# Fitting a nanobody to a streptococcal ThiS family protein

How do you grip a surface that is both oily and charged? On this ThiS family protein from Streptococcus, tryptophan, isoleucine and leucine lie among aspartate, lysine and arginine, mostly on loops. A binder has to cover the hydrophobic groups without stranding the polar ones.

Here is the target: MKFKYLSKEVDYTTDNLESGINYLIEIDSEFKDTFLDKNGKLKWNCIIAKNGSILDFKRDNLAVVDIQPTDELFLMLQLSGG

And here is our starting nanobody: QVQLQESGGGLVQAGGSLRLSCAASGTTDGIFLAGWYRQAPGKERELVAGINSGGGTEYADSVKSRFTISRDNAKNTVYLQMNSLKPEDTAVYYCAAIFLGLPDKDYWGQGTQVTVSS

The predicted pose of the binder on its target:
Amino acid sequence: MKFKYLSKEVDYTTDNLESGINYLIEIDSEFKDTFLDKNGKLKWNCIIAKNGSILDFKRDNLAVVDIQPTDELFLMLQLSGG
Amino acid sequence: QVQLQESGGGLVQAGGSLRLSCAASGTTDGIFLAGWYRQAPGKERELVAGINSGGGTEYADSVKSRFTISRDNAKNTVYLQMNSLKPEDTAVYYCAAIFLGLPDKDYWGQGTQVTVSS
């Protein structure tokens, strides 16, 4: 699986979104500081695009997201206030 | 064309309540993210409250416990319940949204005036 964010690309073999996010938190403090709230959850305005389409996920339950190890995930923040 | 229309603004005395509505039209796509922003004269626009498709919410510290954001997916509408209003809440309130089928573009309403008198 390829994760794209903040003009970076990270490869990590997984079929589980929660595992992938936890890996990014571990290896990249900029990811953690940018995308996580004070409670250690993805920010309310975090969007994940799976292969170019918005992935509909629940911030509290990342394990039920439909992803495959071959997917490309692009993570971004939206609604930055105009 | 996709449009967001705010309503429910007006003049209210301090301690009063208002409910703002933001109705989306011109699309069959559901609202994925939505936020209420406000701008008072001479101030920067600020996030008041946000809500995502999973029900996650965010509030500005100045409105926490007094304001509640909610959504009605069947009406493609977002609400802001504003209780215990204060003169410092006086501003133009804007709705903004991202739609599932339109991920690269944020949409903004024209705004609704809220005026809280002392």

Numbering runs sequentially along each chain, not by an antibody scheme. Every structure and outcome we discuss is a model's prediction, with nothing measured at the bench. Each trial modifies the baseline, our best design so far, and replaces it only by ranking higher.

## A97T

We begin in the binder's CDR3 with A97T, which ranks level with the baseline. Alanine only grazes the target's Leu79, and threonine does the same. Binder Ile98 picks up target Ile47, to no evident benefit.

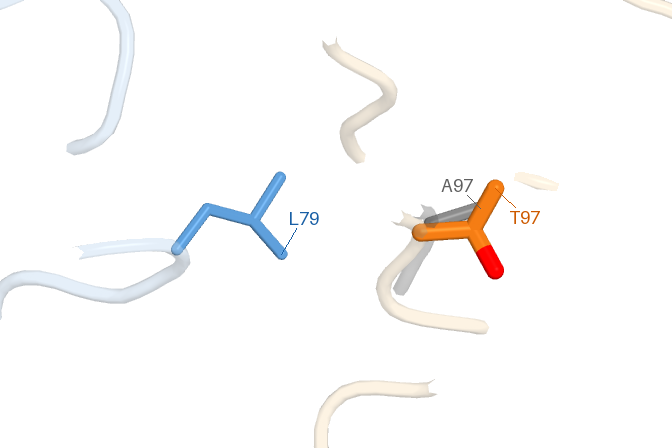
A97T beside target Leu79, with the old side chain gray, the new one orange and target residues blue. Dashes in these pictures mark polar contacts in a single prediction; the text counts only contacts that most of the models share.

## L33T

L33T, in CDR1, is expected to reduce affinity. Leucine lies against the target's Trp44, Asn45 and Ile47; with threonine, the model cannot place the binder reliably. A short, polar side chain probably covers this patch poorly.

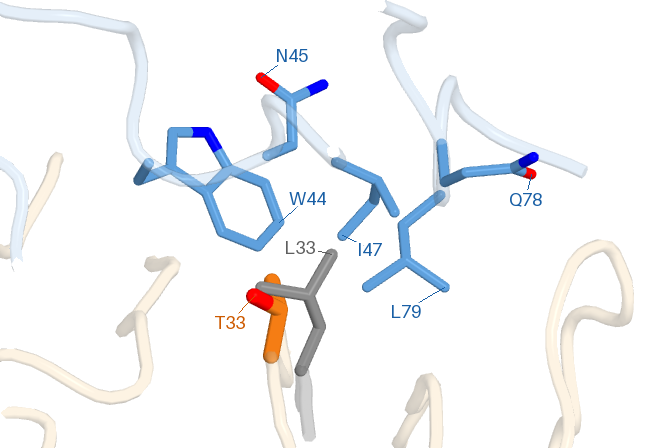
L33T with target Trp44, Asn45 and Ile47.

## F32H

Next door, F32H leaves predicted affinity essentially unchanged. Histidine keeps phenylalanine's contacts with target Ile47 and Ile54 but loses target Asp56. The two rings seem interchangeable here.

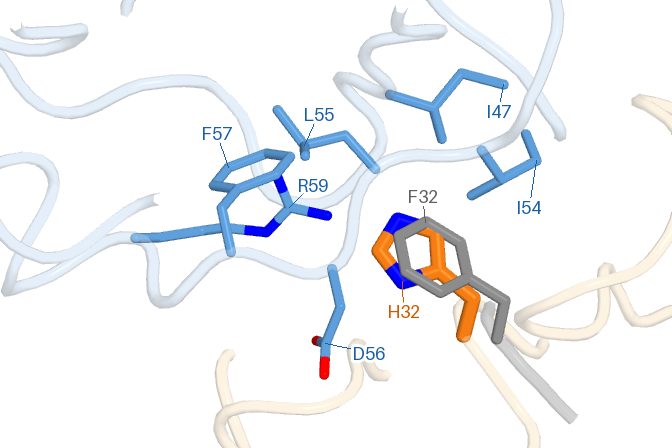
F32H with target Ile47, Ile54 and Asp56.

## P103F

In CDR3, P103F ranks about the same. Both residues rest on target Ile54. Elsewhere, binder Thr57 gains a backbone hydrogen bond to target Arg59 while binder Leu33 leaves target Trp44, perhaps an even trade.

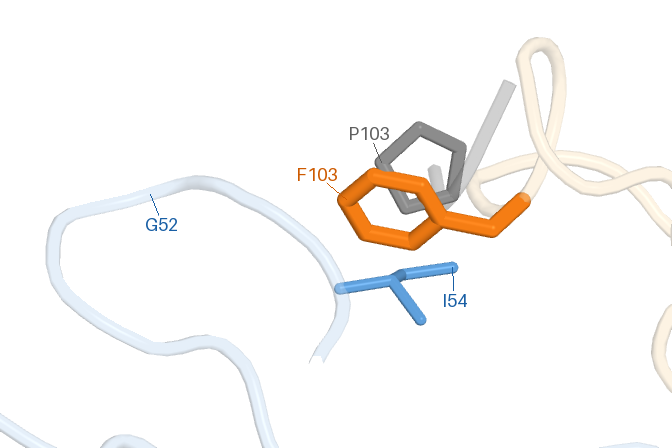
P103F near target Gly52 and Ile54.

## F32I

F32I is expected to enhance affinity and becomes our baseline. Isoleucine touches only target Ile47, fewer partners than the ring had, and binder Ser53 loses its hydrogen bond to target Asp56. But binder Leu33 now reaches target Gln78, while binder Thr57 and Pro103 make backbone hydrogen bonds to target Arg59 and Gln78, respectively. Removing the ring may let the surrounding loops settle.

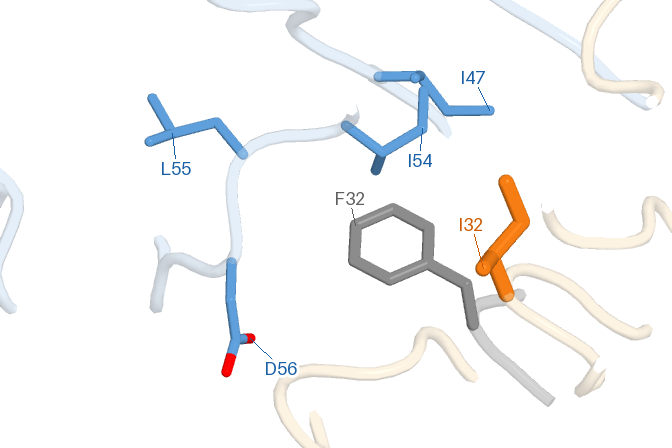
F32I with target Ile47, Ile54 and Asp56.

## G56D

Moving to CDR2, G56D ranks higher, and we carry it forward. Glycine hardly reaches target Arg59. Aspartate lies against target Lys58 and Arg59 and hydrogen-bonds to the latter's backbone, plausibly suiting this positive stretch. Binder Glu58 also gains a salt bridge to that arginine, and binder Ser53 recovers its hydrogen bond.

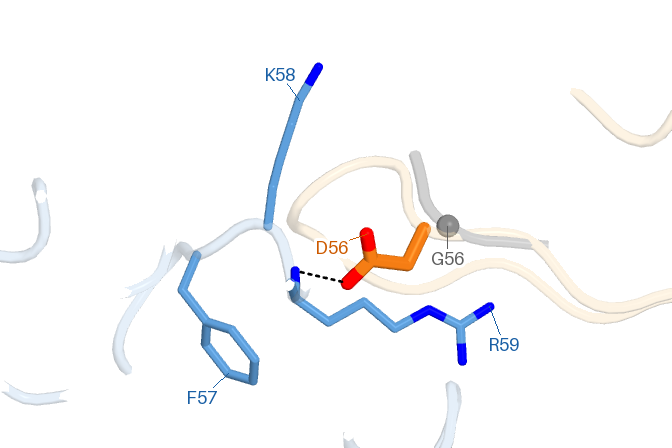
G56D with target Phe57, Lys58 and Arg59.

## A34M and D56W

Together, A34M in CDR1 and D56W in CDR2 rank far lower. Residue 34 skims target Trp44 and Leu79 either way. The new tryptophan contacts target Trp44 and Arg59, but aspartate's hydrogen bond disappears, as do the links from binder Thr57 and Glu58 to that arginine. Those losses may explain the drop, though we cannot separate the substitutions.

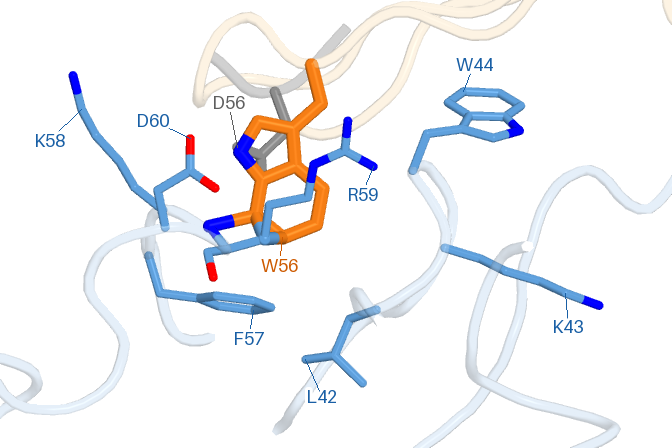
D56W with target Trp44, Lys58 and Arg59.

## D56S

D56S alone is expected to reduce affinity sharply. Serine still touches target Arg59 but gives up the backbone hydrogen bond and the contact with target Lys58. Polarity is apparently not enough; aspartate's charge and reach probably matter.

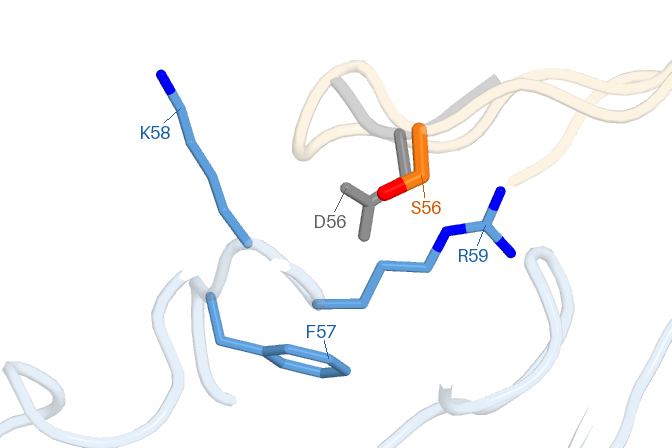
D56S with target Phe57, Lys58 and Arg59.

## I98L

Back in CDR3, I98L ranks lower. Isoleucine spans target Gln78 and Leu79, whereas leucine holds only Gln78. Binder Ile32 also leaves target Ile47, and binder Pro103 loses its backbone hydrogen bond. These side chains are isomers, so the branch point seems to count.

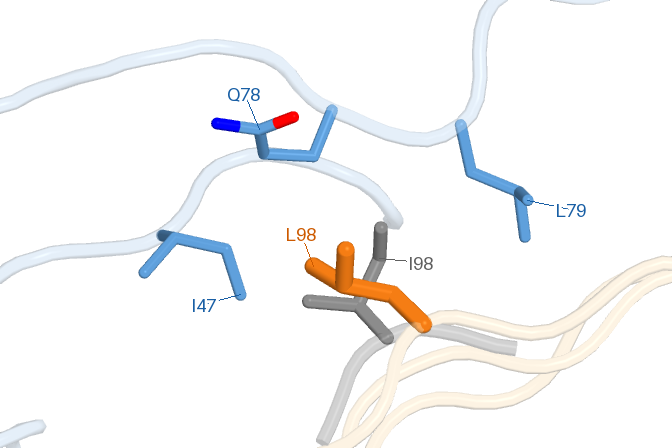
I98L with target Ile47, Gln78 and Leu79.

## S53I and D106A

Pairing S53I in CDR2 with D106A in CDR3 is expected to enhance affinity, and both join the baseline. Isoleucine trades serine's hydrogen bond to target Asp56 for packing against it, and binder Gly54 gains a backbone hydrogen bond to target Lys58. Residue 106 stays at the fringe of target Leu79. The visible changes cluster in CDR2, but either substitution could be responsible.

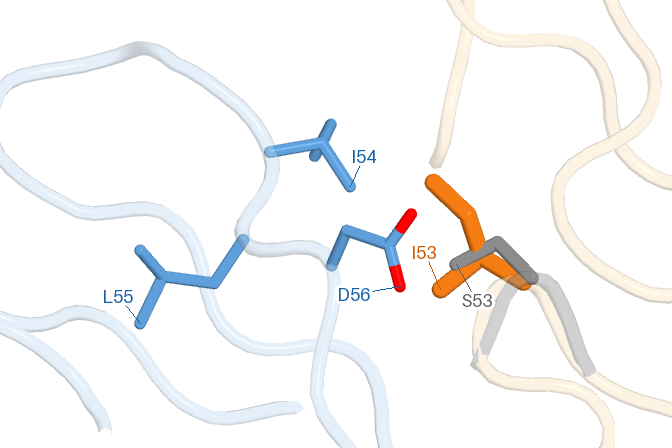
S53I with target Ile54, Leu55 and Asp56.

## I32F

With I32F, restoring the CDR1 ring, the design ranks far lower. Both side chains contact target Ile47 and Ile54 in this background, so look further away. The binder loses Glu58's salt bridge, Ala96's contact with target Leu79 and Asp104's backbone hydrogen bond to target Gln78. The ring may shift how the whole binder sits.

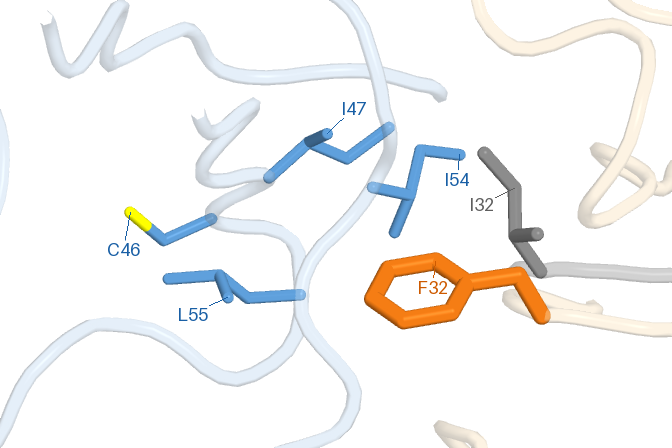
I32F with target Ile47 and Ile54.

## E58L

In CDR2, E58L is expected to reduce affinity. Glutamate sits uncomfortably near target Asp37, but also touches target Trp44 and pairs with target Arg59. Leucine keeps the tryptophan and adds target Gly82, yet the salt bridge goes, along with binder Gly54's hydrogen bond. Those links seem to outweigh the repulsion.

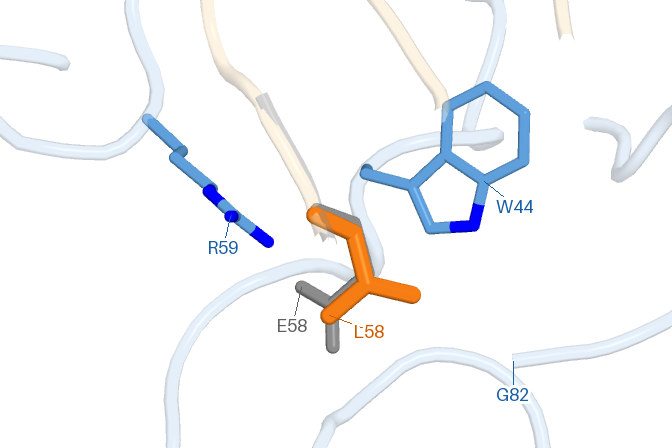
E58L with target Trp44, Arg59 and Gly82.

## L33V

L33V in CDR1 ranks lower. Valine retains target Trp44 and Leu79 and adds Ile47, but drops Asn45 and Gln78. Binder Ile32 and Pro103 both leave target Ile54. Valine is hydrophobic too, so leucine's length is the likely advantage.

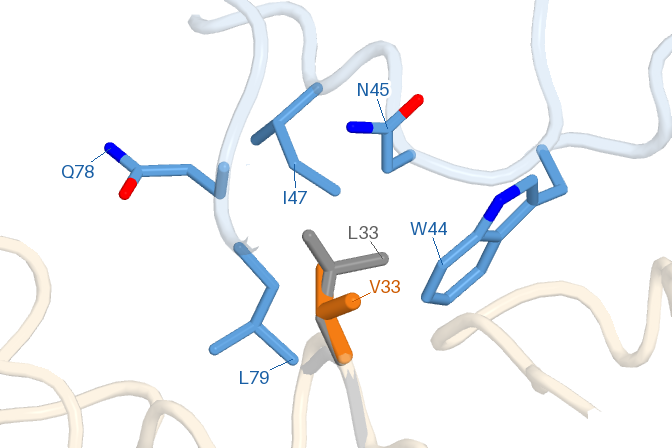
L33V with target Trp44, Asn45, Ile47, Gln78 and Leu79.

## I32F and L33V

Combining I32F and L33V is expected to reduce affinity greatly. Phenylalanine keeps the target's two isoleucines, while valine again loses target Asn45 and Gln78. Backbone hydrogen bonds from binder Gly54 and Asp104 vanish. Each substitution ranks lower alone, and the smaller neighbor does not rescue the ring.

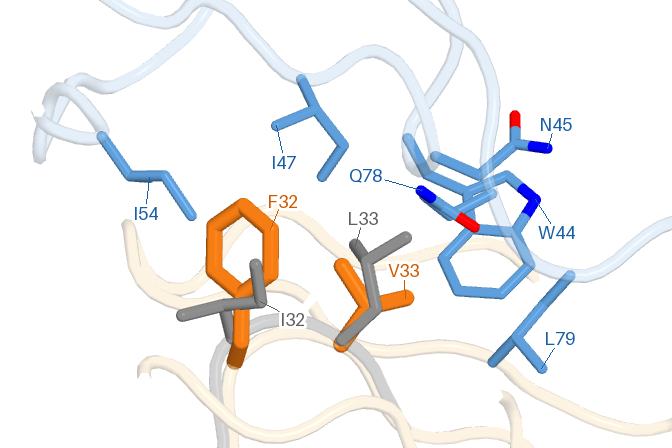
L33V and I32F with target Trp44, Ile47, Ile54 and Leu79.

## L33V and I98Q

L33V with I98Q, in CDR3, ranks below the baseline. This time valine keeps all of leucine's partners, and glutamine adds hydrogen bonds to target Gln78 and the Leu79 backbone. However, binder Ile32 leaves target Ile54, binder Ala96 leaves target Leu79, and framework Tyr37 loses its hydrogen bond to the backbone of target Ser80. Since L33V alone also ranks lower, we cannot blame glutamine.

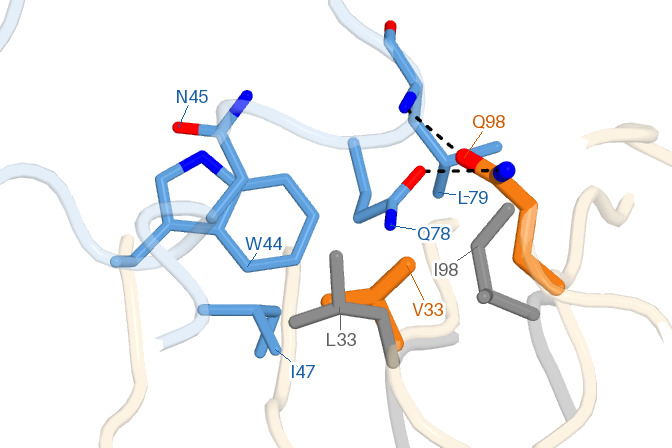
L33V and I98Q with target Trp44, Gln78 and Leu79.

## G54V

Predicted affinity falls steeply with G54V in CDR2. Valine touches target Asp56, Phe57 and Lys58, but glycine's backbone hydrogen bond to Lys58 is gone, and binder Ile53 and Asp56 each lose a contact. Glycine probably permits a close approach or a turn that valine resists.

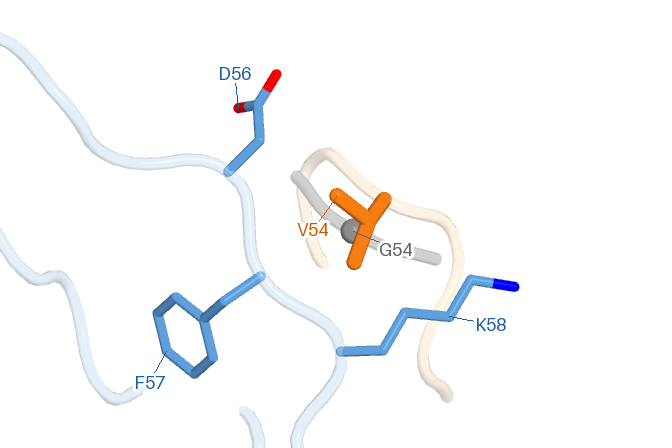
G54V with target Asp56, Phe57 and Lys58.

## G50T

G50T, at the start of CDR2, ranks far lower. Glycine only brushes target Trp44, and with threonine no dependable binding mode emerges. Crowding of the tryptophan is possible, but the contacts cannot establish it.

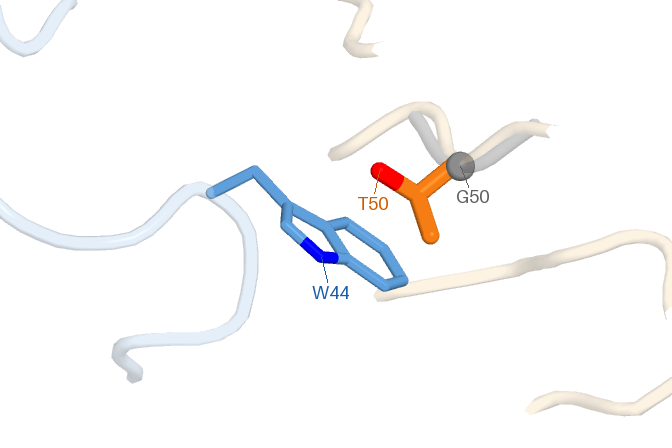
G50T near target Trp44, with the variant laid onto the earlier design's pose.

## What this target wants

The best design carries F32I, G56D, S53I and D106A. It ranks far above the start, with a confidently predicted interface.

Its sequence is: QVQLQESGGGLVQAGGSLRLSCAASGTTDGIILAGWYRQAPGKERELVAGINIGGDTEYADSVKSRFTISRDNAKNTVYLQMNSLKPEDTAVYYCAAIFLGLPDKAYWGQGTQVTVSS

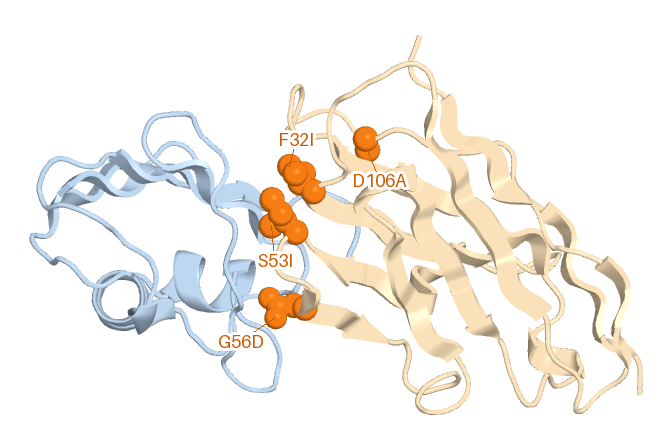
The final complex, with the target pale blue, the binder pale orange and side chains that differ from the start as orange spheres.

On the hydrophobic side, the predictions favor aliphatic side chains of particular shapes. Binder Ile32 covers target Ile47 and Ile54, binder Leu33 reaches from target Trp44 to Leu79, and binder Ile98 spans target Gln78 and Leu79.

On the charged side, they favor acidic residues at binder positions 56 and 58, facing target Arg59, with backbone hydrogen bonds from binder Gly54 and Thr57 alongside. Binder Ile53 and Ala106 are supported only as a pair.

The predictions argue against a ring at binder position 32, a shorter side chain at 33, leucine at 98, removing either acid, or putting branched side chains in place of Gly50 and Gly54. Above all, they favor substitutions that preserve the surrounding network, even when an alternative makes more contacts of its own.